# Reshaping an antibody interface with a DM2 domain-containing protein

The starting design was an antibody Fv that sat against a DM2 domain-containing protein from Tetrabaena socialis, touching both helices and loops. All structures and binding changes described here were computed, not measured.

Target sequence: MRRSIWEQDTQCAISDQLADFLHISRGTRISRVAVTRLINEYIKARNLRDPQDRYKILPDKGLADLFGATTGVTFFNYQKFLTAHFLSRPTIFQSRTVDR

Starting design: VH: QVQLVESGPEMRKPGESLKISCKTSGYTFTDYYIAWVRQLPGKGLQWMGIIDPADSKTRYHPSVQGHVTMSTDSSLTTAYLQWSSLKASDTGIYYCARGDGFRDFGPAMGSWGQGTLVTVSS VL: DIQLTQSPDSLAVSLGERATINCKSSQSLLNEDLELDALAWYQHKSGQPPKLLFFWAAGRNSGVSDRFSGSGSGTDFTLTIDNLQAEDVALYYCQHYLNFPFNFGQGTKLEIK

Modelled complex:
């Protein structure tokens, strides 16, 4: 299966709030794609999608506290609510490998 | 609020060099990608490439690889597109655009410059 | 490289009617990690820069009329314009951003019938 260029295994420092939400140790480095997978699993497990609009998210209290928002949350825009929780910036360009 | 203002129209002869600019304002320059898109006469839009101002990494469309150079100057919040040797077939309109999806995991271009007309003829 | 083919190349639609523009990708545009299709739609009117209509196939850009809708997934995508207005006369492009190069479709010219 071909991976897109949008995510590589870029490990990022994350906020304590995000680490706690994900139930991982504070100080753990994790990629933004891995966080996105975990949040999408959370959304599915808690049935937080609008049954009338598959792109609309109806956050529960935990997710709303994480995002800092309760309305207007969609799969198209929720990444912007995560940005403050990433203490280093992901990129669409792969990290430079050892010179080749 | 977000603005991309391109340099003015250019007239050149084949073989001449050219550097056009895209001055940005209203946002943090290094947080978003800059794309260049052109429209040649009688043709549709063509993606030319993308540059990350944070580290100057680039990707070029194969059709322009080796022919153009993209760069930025973060102190001036400006992106550049340049040719060392123009061809008549470079005549067209050149747009810079901000890739709005960096923070939302996408380079869809929500903010555009007004376009720079480049005319290359003998 | 991923190629996008739009259909039709041009169409004429009466005021108040529905216009439908299709975009077909040579490969699936699904980003499985994000669960979104890496496709955008643009409107390009003469004398203006292109305007982003949709991103991730169905995400409406700010300021885009609700008469417009984006839909589809995988390899098949549709831009629909309901209740067509005179100001909708333009060229329309799809573009993908799954892998480099981020090619546009060839464009579709929309005219009033």
């Amino acid at each position: 299966m071909r991976r897109s260029i949008w995510e590589q295994d870029t490990q990022c420092a994350i906020s304590d709030q995000l680490a706690d939400f994900l139930h991982i140790s504070r100080g753990t480095r994790i990629s933004r794609v891995a966080v996105t997978r975990l949040i999408n699993e959370y959304i599915k497990a808690r049935n937080l999608r609008d049954p009338q609009d598959r792109y609309k998210i109806l956050p529960d209290k935990g997710l709303a506290d994480l995002f800092g928002a309760t309305t207007g949350v969609t799969f198209f825009n929720y990444q912007k609510f995560l940005t403050a929780h990433f203490l280093s910036r992901p990129t669409i360009f792969q990290s430079r490998t050892v010179d080749r | 609020q977000v603005q991309l203002v391109e340099s003015g129209p250019e007239m050149r002869k084949p073989g001449e060099s050219l550097k056009i600019s895209c001055k940005t304002s209203g946002y943090t320059f290094t947080d978003y990608y800059i794309a260049w898109v052109r429209q040649l006469p009688g043709k549709g839009l063509q993606w030319m490439g993308i540059i990350d101002p944070a580290d100057s990494k680039t990707r070029y469309h194969p059709s322009v690889q080796g022919h153009v150079t993209m760069s930025t100057d973060s102190s001036l919040t400006t992106a550049y597109l340049q040719w060392s040797s123009l061809k008549a077939s470079d005549t067209g309109i050149y747009y810079c655009a901000r890739g709005d999806g960096f923070r939302d995991f996408g380079p869809a271009m929500g903010s555009w410059g007004q376009g720079t007309l480049v005319t290359v003829s003998s | 490289d991923i190629q996008l083919t739009q259909s039709p190349d041009s169409l004429a639609v009466s005021l108040g009617e529905r216009a439908t523009i299709n975009c077909k990708s040579s490969q699936s545009l699904l980003n499985e990690d994000l669960e979104l299709d890496a496709l955008a739609w643009y409107q390009h009117k003469s004398g203006q820069p292109p305007k982003l209509l949709f991103f991730w196939a169905a995400g409406r850009n700010s300021g885009v009329s609700d008469r417009f809708s984006g839909s589809g997934s995988g390899t098949d995508f549709t831009l629909t314009i309901d209740n067509l207005q005179a100001e909708d006369v333009a060229l329309y492009y799809c573009q993908h951003y799954l892998n480099f190069p981020f090619n546009f479709g060839q464009g579709t010219k929309l005219e009033i019938k």

Binder residues are marked HC (heavy chain) or LC (light chain), and unmarked residues belong to the target. Numbering is sequential along each chain.

The HC loops lay mainly against Ile92 and Phe93, while LC CDR3 held the segment from Ser4 to Trp6. LC CDR1 and CDR2 covered Tyr55, Phe75 and Phe76, and LC Asp33 formed a salt bridge with Arg37 on a helix.

## 1. HC 33 and LC 32

The predicted effect of leucine in place of HC Tyr33, with tryptophan in place of LC Glu32, was to reduce binding. Leucine in HC CDR1 still rested on Ile92 but could not reproduce the tyrosine's hydrogen bond to its backbone. The tryptophan, at a previously idle position, only grazed Glu7. Both changes were discarded.

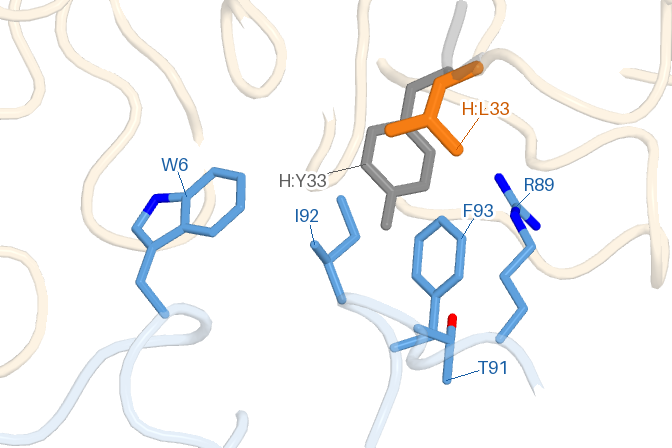
Leucine (orange) in place of HC Tyr33 (gray), near target Ile92 and Phe93 (blue). These views use one predicted model apiece and draw its polar contacts as dashes; the discussion ignores those that don't recur across predictions.

## 2. HC 102 and HC 104

Per the model, isoleucine in place of HC Phe102 and lysine in place of HC Asp104 probably left affinity unaltered. Neither side chain at HC 102 found a lasting partner. As the binder shifted, HC 104 traded faint contact with Phe76 and Gln79 for faint contact with Arg96. The starting design was retained.

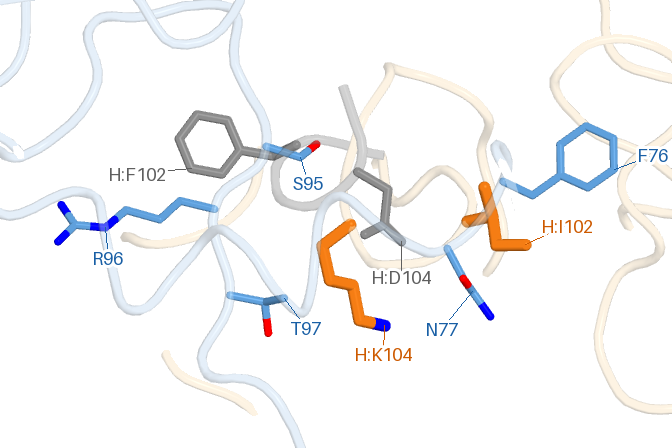
Isoleucine in place of HC Phe102 and lysine in place of HC Asp104, near target Phe76 and Arg96, with the old binder overlaid on the new pose.

## 3. HC 57 and LC 100

When tyrosine in place of HC Lys57 and methionine in place of LC Phe100 were introduced, predicted binding declined. The phenylalanine in LC CDR3 had bridged Ile5, Ile92 and Phe93, whereas methionine reached only Ile5. HC 57 also moved from Phe93 to Ile5, so reduced coverage of this hydrophobic patch may explain the decline.

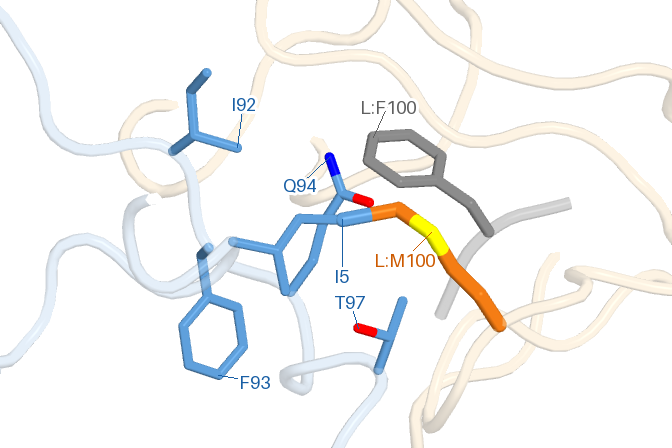
Methionine in place of LC Phe100, near target Ile5, Ile92 and Phe93.

## 4. HC 102 and LC 34

With tryptophan in place of HC Phe102 and tyrosine in place of LC Leu34, modelled recognition of the target was better. The binder resettled, and the broad indole in HC CDR3 met Arg32, Pro90 and Ile92, where phenylalanine had made no stable contact. The tyrosine kept leucine's contact with Thr36, reached Gln79 and hydrogen-bonded to Glu7. Either could have contributed, and both were carried forward.

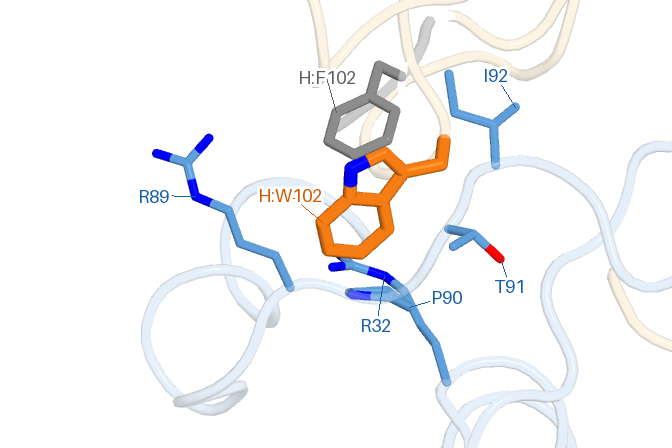
Tryptophan in place of HC Phe102, near target Arg32, Pro90 and Ile92.

## 5. HC 59 and LC 58

For asparagine in place of HC Arg59 with tyrosine in place of LC Ala58, predicted binding was much lower. The arginine had rested on Ile5, but the shorter asparagine only brushed Phe93. Tyrosine touched the same Tyr55 and Phe76 as alanine had, suggesting that its bulk was unhelpful. The binder also shifted, bringing LC Asp33 near the like-charged Glu7.

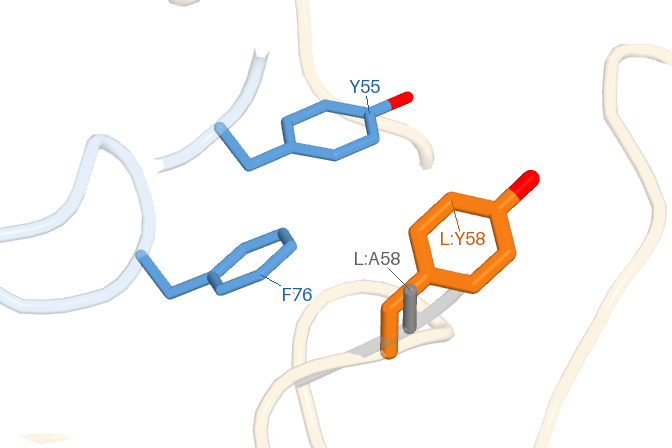
Tyrosine in place of LC Ala58, beside target Tyr55 and Phe76.

## 6. HC 104 and LC 33

The variant with lysine in place of HC Asp104 and glutamine in place of LC Asp33 was predicted to perform worse than the best design so far. Neutral glutamine kept contact with Val33 but lost the salt bridge to Arg37 and a backbone hydrogen bond to Asn40. HC 104 remained peripheral, and lysine had been tolerated there in variant 2, making the LC change the likelier cause.

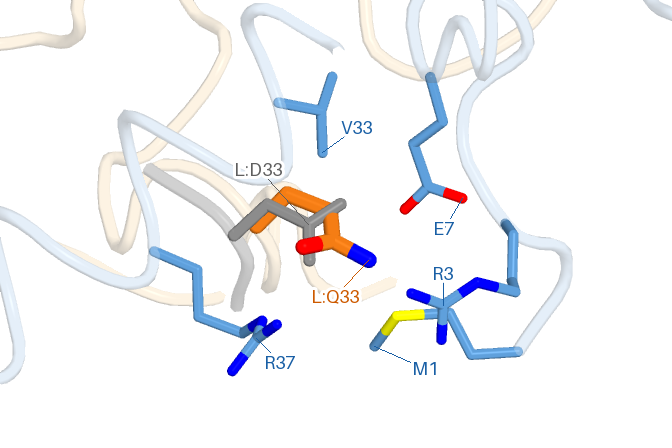
Glutamine in place of LC Asp33, near target Val33 and Arg37.

## 7. HC 33 and HC 105

Phenylalanine in place of HC Tyr33, with isoleucine in place of HC Phe105, did essentially nothing to predicted binding. The ring at HC 33 stayed on Ile92 and exchanged Phe93 for Trp6, suggesting that the hydroxyl was dispensable in this pose. HC 105 had no consistent partner before or after. Neither change was kept.

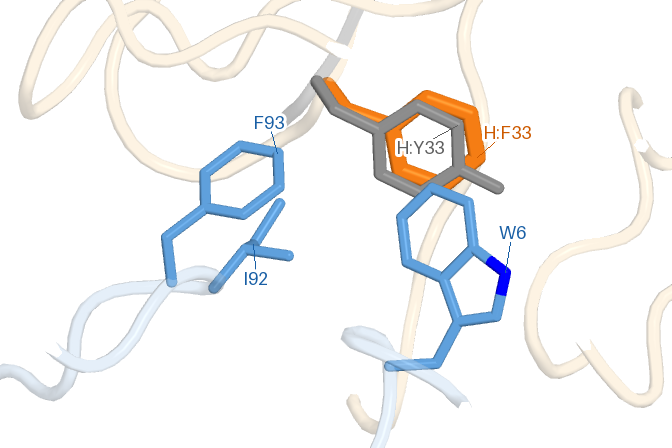
Phenylalanine in place of HC Tyr33, near target Trp6, Ile92 and Phe93.

## 8. HC 32 and HC 33

According to the model, methionine in place of HC Tyr32 and arginine in place of HC Tyr33 probably did not alter affinity. HC 32 gave up only a glancing contact with Ile92. Arginine still lay against Ile92 and Phe93, perhaps because its long hydrocarbon stem could stand in for a ring. Both tyrosines were retained.

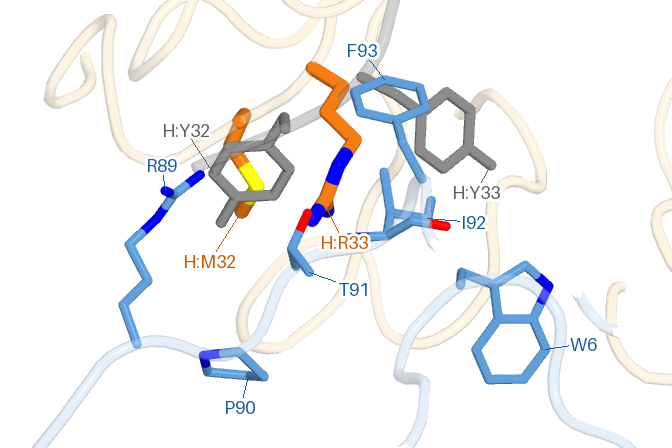
Methionine in place of HC Tyr32 and arginine in place of HC Tyr33, near target Ile92 and Phe93.

## 9. HC 33 and LC 97

When phenylalanine in place of HC Tyr33 was combined with aspartate in place of LC Tyr97, predicted binding held steady. The phenylalanine kept Ile92 and met Ile5 instead of Phe93. Aspartate largely surrendered the tyrosine's packing on Trp6, although new contacts elsewhere, including a hydrogen bond from LC Asn99 to the Arg2 backbone, may have compensated. The variant was set aside.

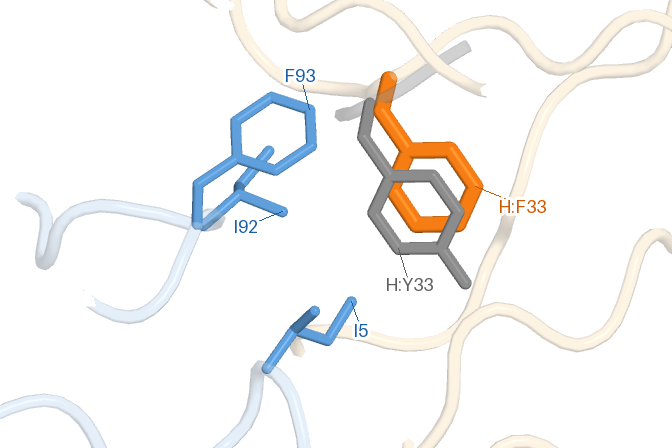
Phenylalanine in place of HC Tyr33, near target Ile5, Ile92 and Phe93.

## 10. HC 104 and HC 107

In the variant with glutamate in place of HC Asp104 and valine in place of HC Pro107, computed recognition was better. Valine rested on Ile5 where proline had met Trp6, and glutamate only skimmed Arg3 and Ile5. The benefit may have come from repositioning HC CDR3, since HC Trp102 gained Val33 and Gln79, and HC Arg103 formed a salt bridge with Asp9. This became the best design so far.

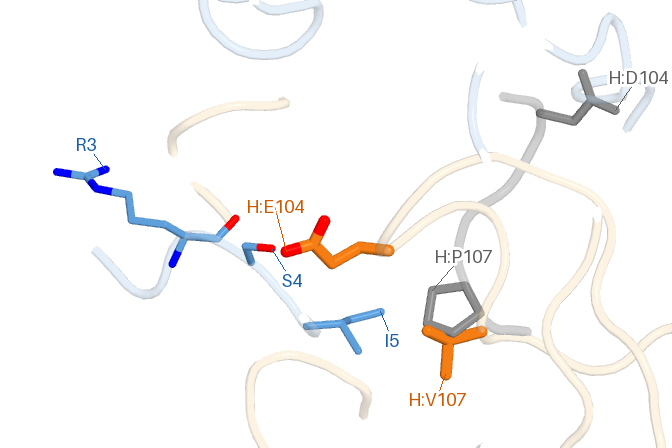
Glutamate in place of HC Asp104 and valine in place of HC Pro107, near target Arg3 to Ile5, with the old binder overlaid on the new pose.

## 11. LC 31 and LC 59

For lysine in place of LC Asn31 with tryptophan in place of LC Gly59, predicted binding was far lower. The asparagine had made no lasting contact, and the glycine had only grazed Phe76. The variant could not be placed reliably on the target, so no contacts were available to explain the loss.

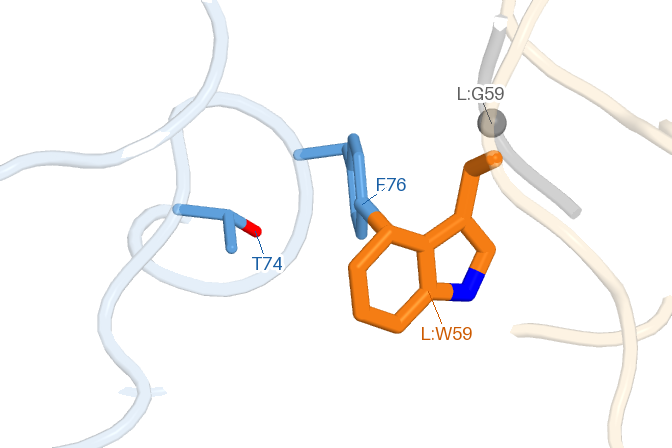
Tryptophan in place of LC Gly59, with target Thr74 and Phe76.

## 12. HC 31 and HC 101

Against the target, the variant with proline in place of HC Asp31 and phenylalanine in place of HC Gly101 was expected to perform worse than the best design so far. Both positions had been idle; now proline brushed Arg89 and phenylalanine met Thr91. However, the binder moved and HC Trp102 lost Val33. Adding proline and removing glycine both restrict a backbone, which may have disturbed the fit.

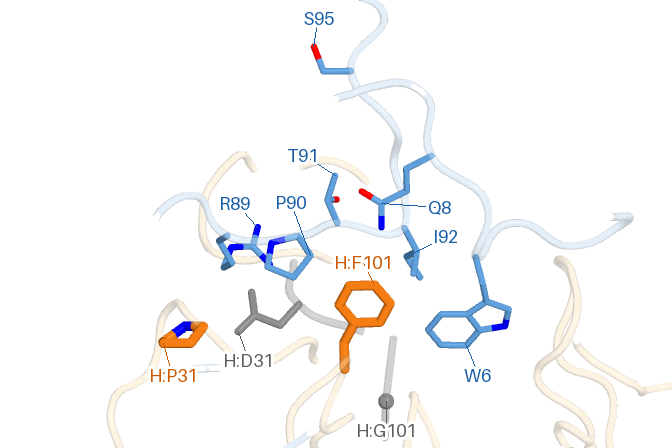
Proline in place of HC Asp31 and phenylalanine in place of HC Gly101, near target Arg89 and Thr91.

## 13. HC 100 and LC 37

The computed effect of serine in place of HC Asp100, with lysine in place of LC Asp37, was to reduce binding sharply. Neither position held the target before or after. Yet the pose changed, HC Trp102 left Val33 and Gln79, and HC Arg103 lost Asp9. One or both aspartates may have supported the loops indirectly.

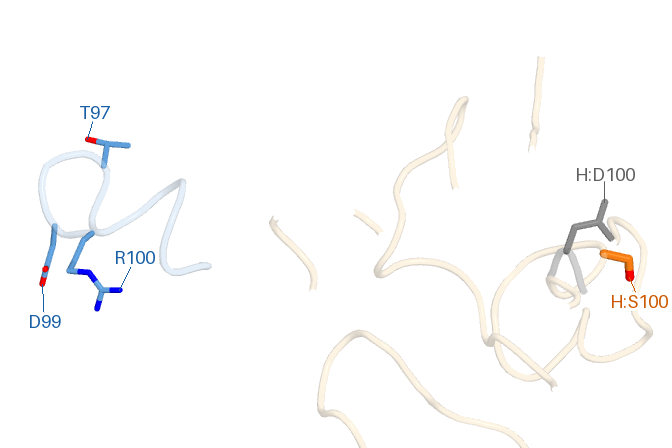
Serine in place of HC Asp100, with target Thr97, Asp99 and Arg100.

## 14. LC 59 and LC 98

Per the model, arginine in place of LC Gly59 and threonine in place of LC Leu98 probably left affinity where it was. Arginine lay against Phe76 and hydrogen-bonded to its backbone, showing that a large residue could fit here. Threonine, at a disengaged position, just reached Arg3. Meanwhile HC Trp102 lost Gln79 and LC Phe55 lost Phe76, possibly cancelling the gain. Neither change was adopted.

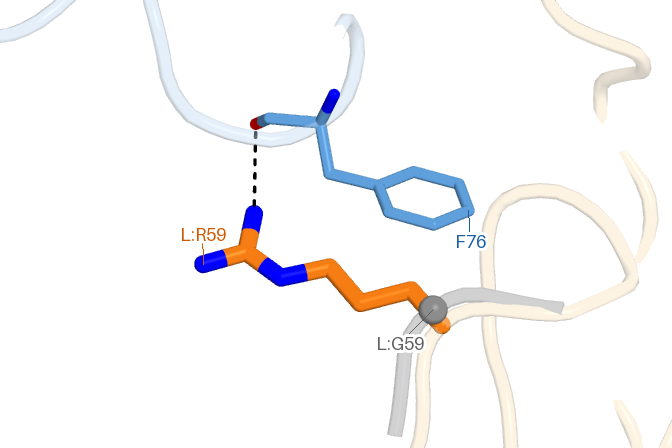
Arginine in place of LC Gly59, beside target Phe76.

## 15. LC 35 and LC 99

When leucine in place of LC Glu35 and arginine in place of LC Asn99 entered the best design so far, predicted binding improved. Leucine gave up a salt bridge to Arg49 but kept Asn40 and added Phe75. LC 99 had no stable partner in either form, suggesting that hydrophobic packing by LC CDR1 was worth more than the lost charge pair. Both changes were carried forward.

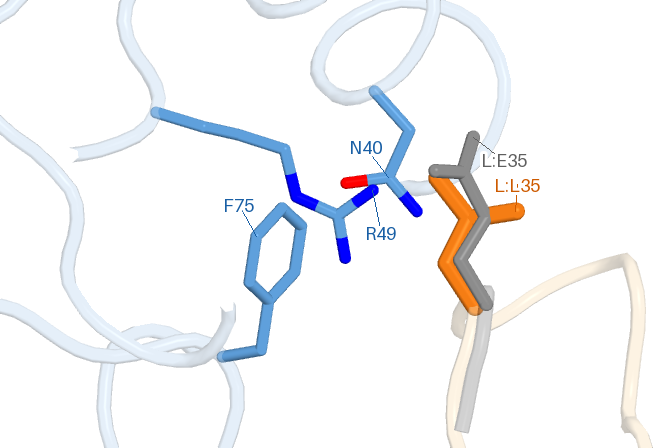
Leucine in place of LC Glu35, near target Asn40, Arg49 and Phe75.

## 16. LC 34 and LC 35

With threonine in place of LC Tyr34 and phenylalanine in place of LC Leu35, modelled recognition was poorer. The small threonine lost Thr36 and only skimmed Asn40 and Phe75, while phenylalanine kept Asn40 but lost Phe75. The binder shifted, and HC Arg103 parted from Trp6 and Asp9. New HC CDR3 contacts with Arg32 and Val33 apparently did not compensate.

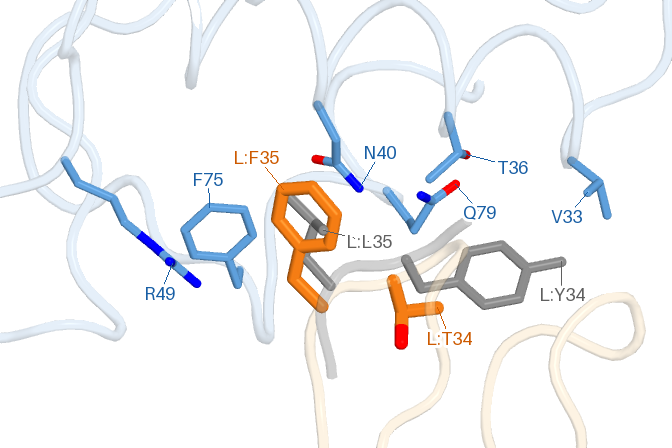
Threonine in place of LC Tyr34 and phenylalanine in place of LC Leu35, near target Thr36, Asn40 and Phe75.

## 17. HC 59 and LC 58

For phenylalanine in place of HC Arg59 with tyrosine in place of LC Ala58, predicted binding was much lower. Phenylalanine settled on Ile5, which arginine had only brushed, and tyrosine added Phe76 to alanine's contact with Tyr55. HC Trp102 lost Phe93, but the contacts hardly explained so large a drop. Like variant 5, this one both removed the arginine and enlarged the alanine, leaving the cause unresolved.

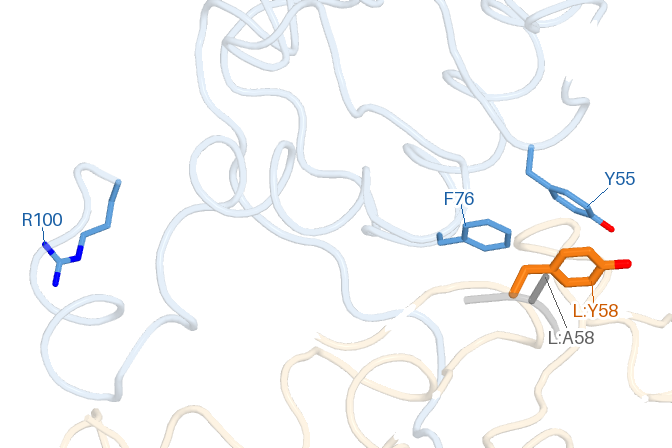
Tyrosine in place of LC Ala58, near target Tyr55 and Phe76.

## 18. HC 103 and LC 35

The variant with leucine in place of HC Arg103 and glycine in place of LC Leu35 was predicted to perform far worse than the best design so far. The arginine had packed against Trp6 and Val33 and paired with Asp9, whereas leucine only grazed Arg32. Glycine, lacking a side chain, lost Asn40 and Phe75. Two anchors thus disappeared together, and neighbouring contacts loosened as the binder moved.

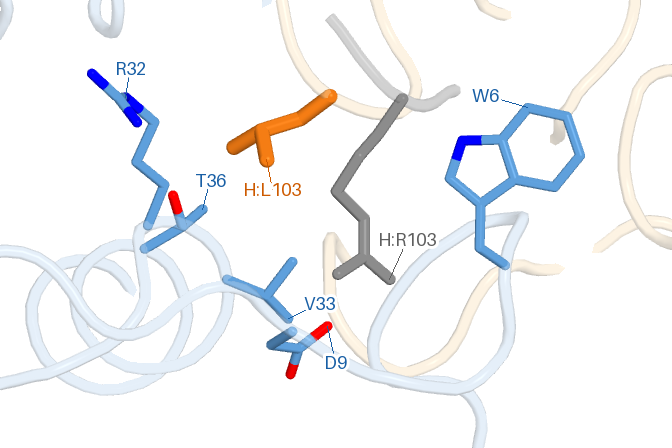
Leucine in place of HC Arg103, near target Trp6, Asp9, Arg32 and Val33.

## The final design and the target's preferences

Variant 15 was the best overall, with a confidently modelled interface and predicted binding far better than the start. It carried HC Trp102, Glu104 and Val107, and LC Tyr34, Leu35 and Arg99.

Final design: VH: QVQLVESGPEMRKPGESLKISCKTSGYTFTDYYIAWVRQLPGKGLQWMGIIDPADSKTRYHPSVQGHVTMSTDSSLTTAYLQWSSLKASDTGIYYCARGDGWREFGVAMGSWGQGTLVTVSS VL: DIQLTQSPDSLAVSLGERATINCKSSQSLLNEDYLLDALAWYQHKSGQPPKLLFFWAAGRNSGVSDRFSGSGSGTDFTLTIDNLQAEDVALYYCQHYLRFPFNFGQGTKLEIK

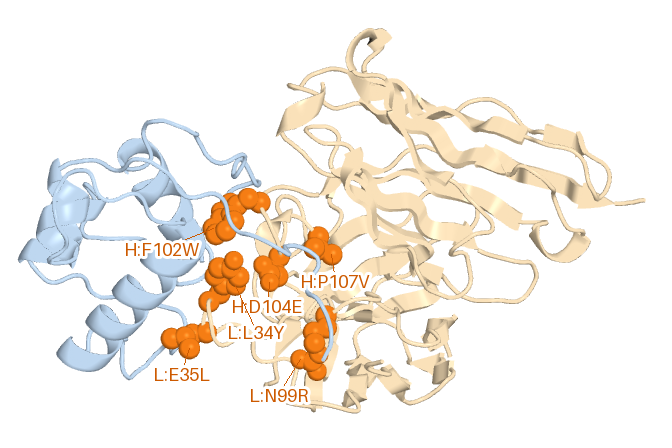
The final complex, with the target pale blue, the binder pale orange and the changed side chains as orange spheres.

Because changes came in pairs, individual roles remained inferences. In HC CDR3, the predictions favored a broad aromatic at HC 102, spanning Arg32, Val33, Gln79 and Phe93, and a long positive side chain at HC 103, covering Trp6 and pairing with Asp9. In LC CDR1, they favored an acid at LC 33 facing Arg37, tyrosine at LC 34 on Thr36, and leucine at LC 35 on Asn40 and Phe75. LC Leu36 and Trp56 supplied hydrophobic cover around Phe76, as LC Phe100 did at Ile5. HC 33 accepted phenylalanine or arginine.

The predictions argued against neutralizing LC Asp33, removing HC Arg103, or putting glycine or phenylalanine at LC 35. They also disfavored replacing HC Arg59 while enlarging LC Ala58, and counselled care with HC Asp100, HC Gly101 and LC Asp37, which may have shaped the loops without gripping the target themselves.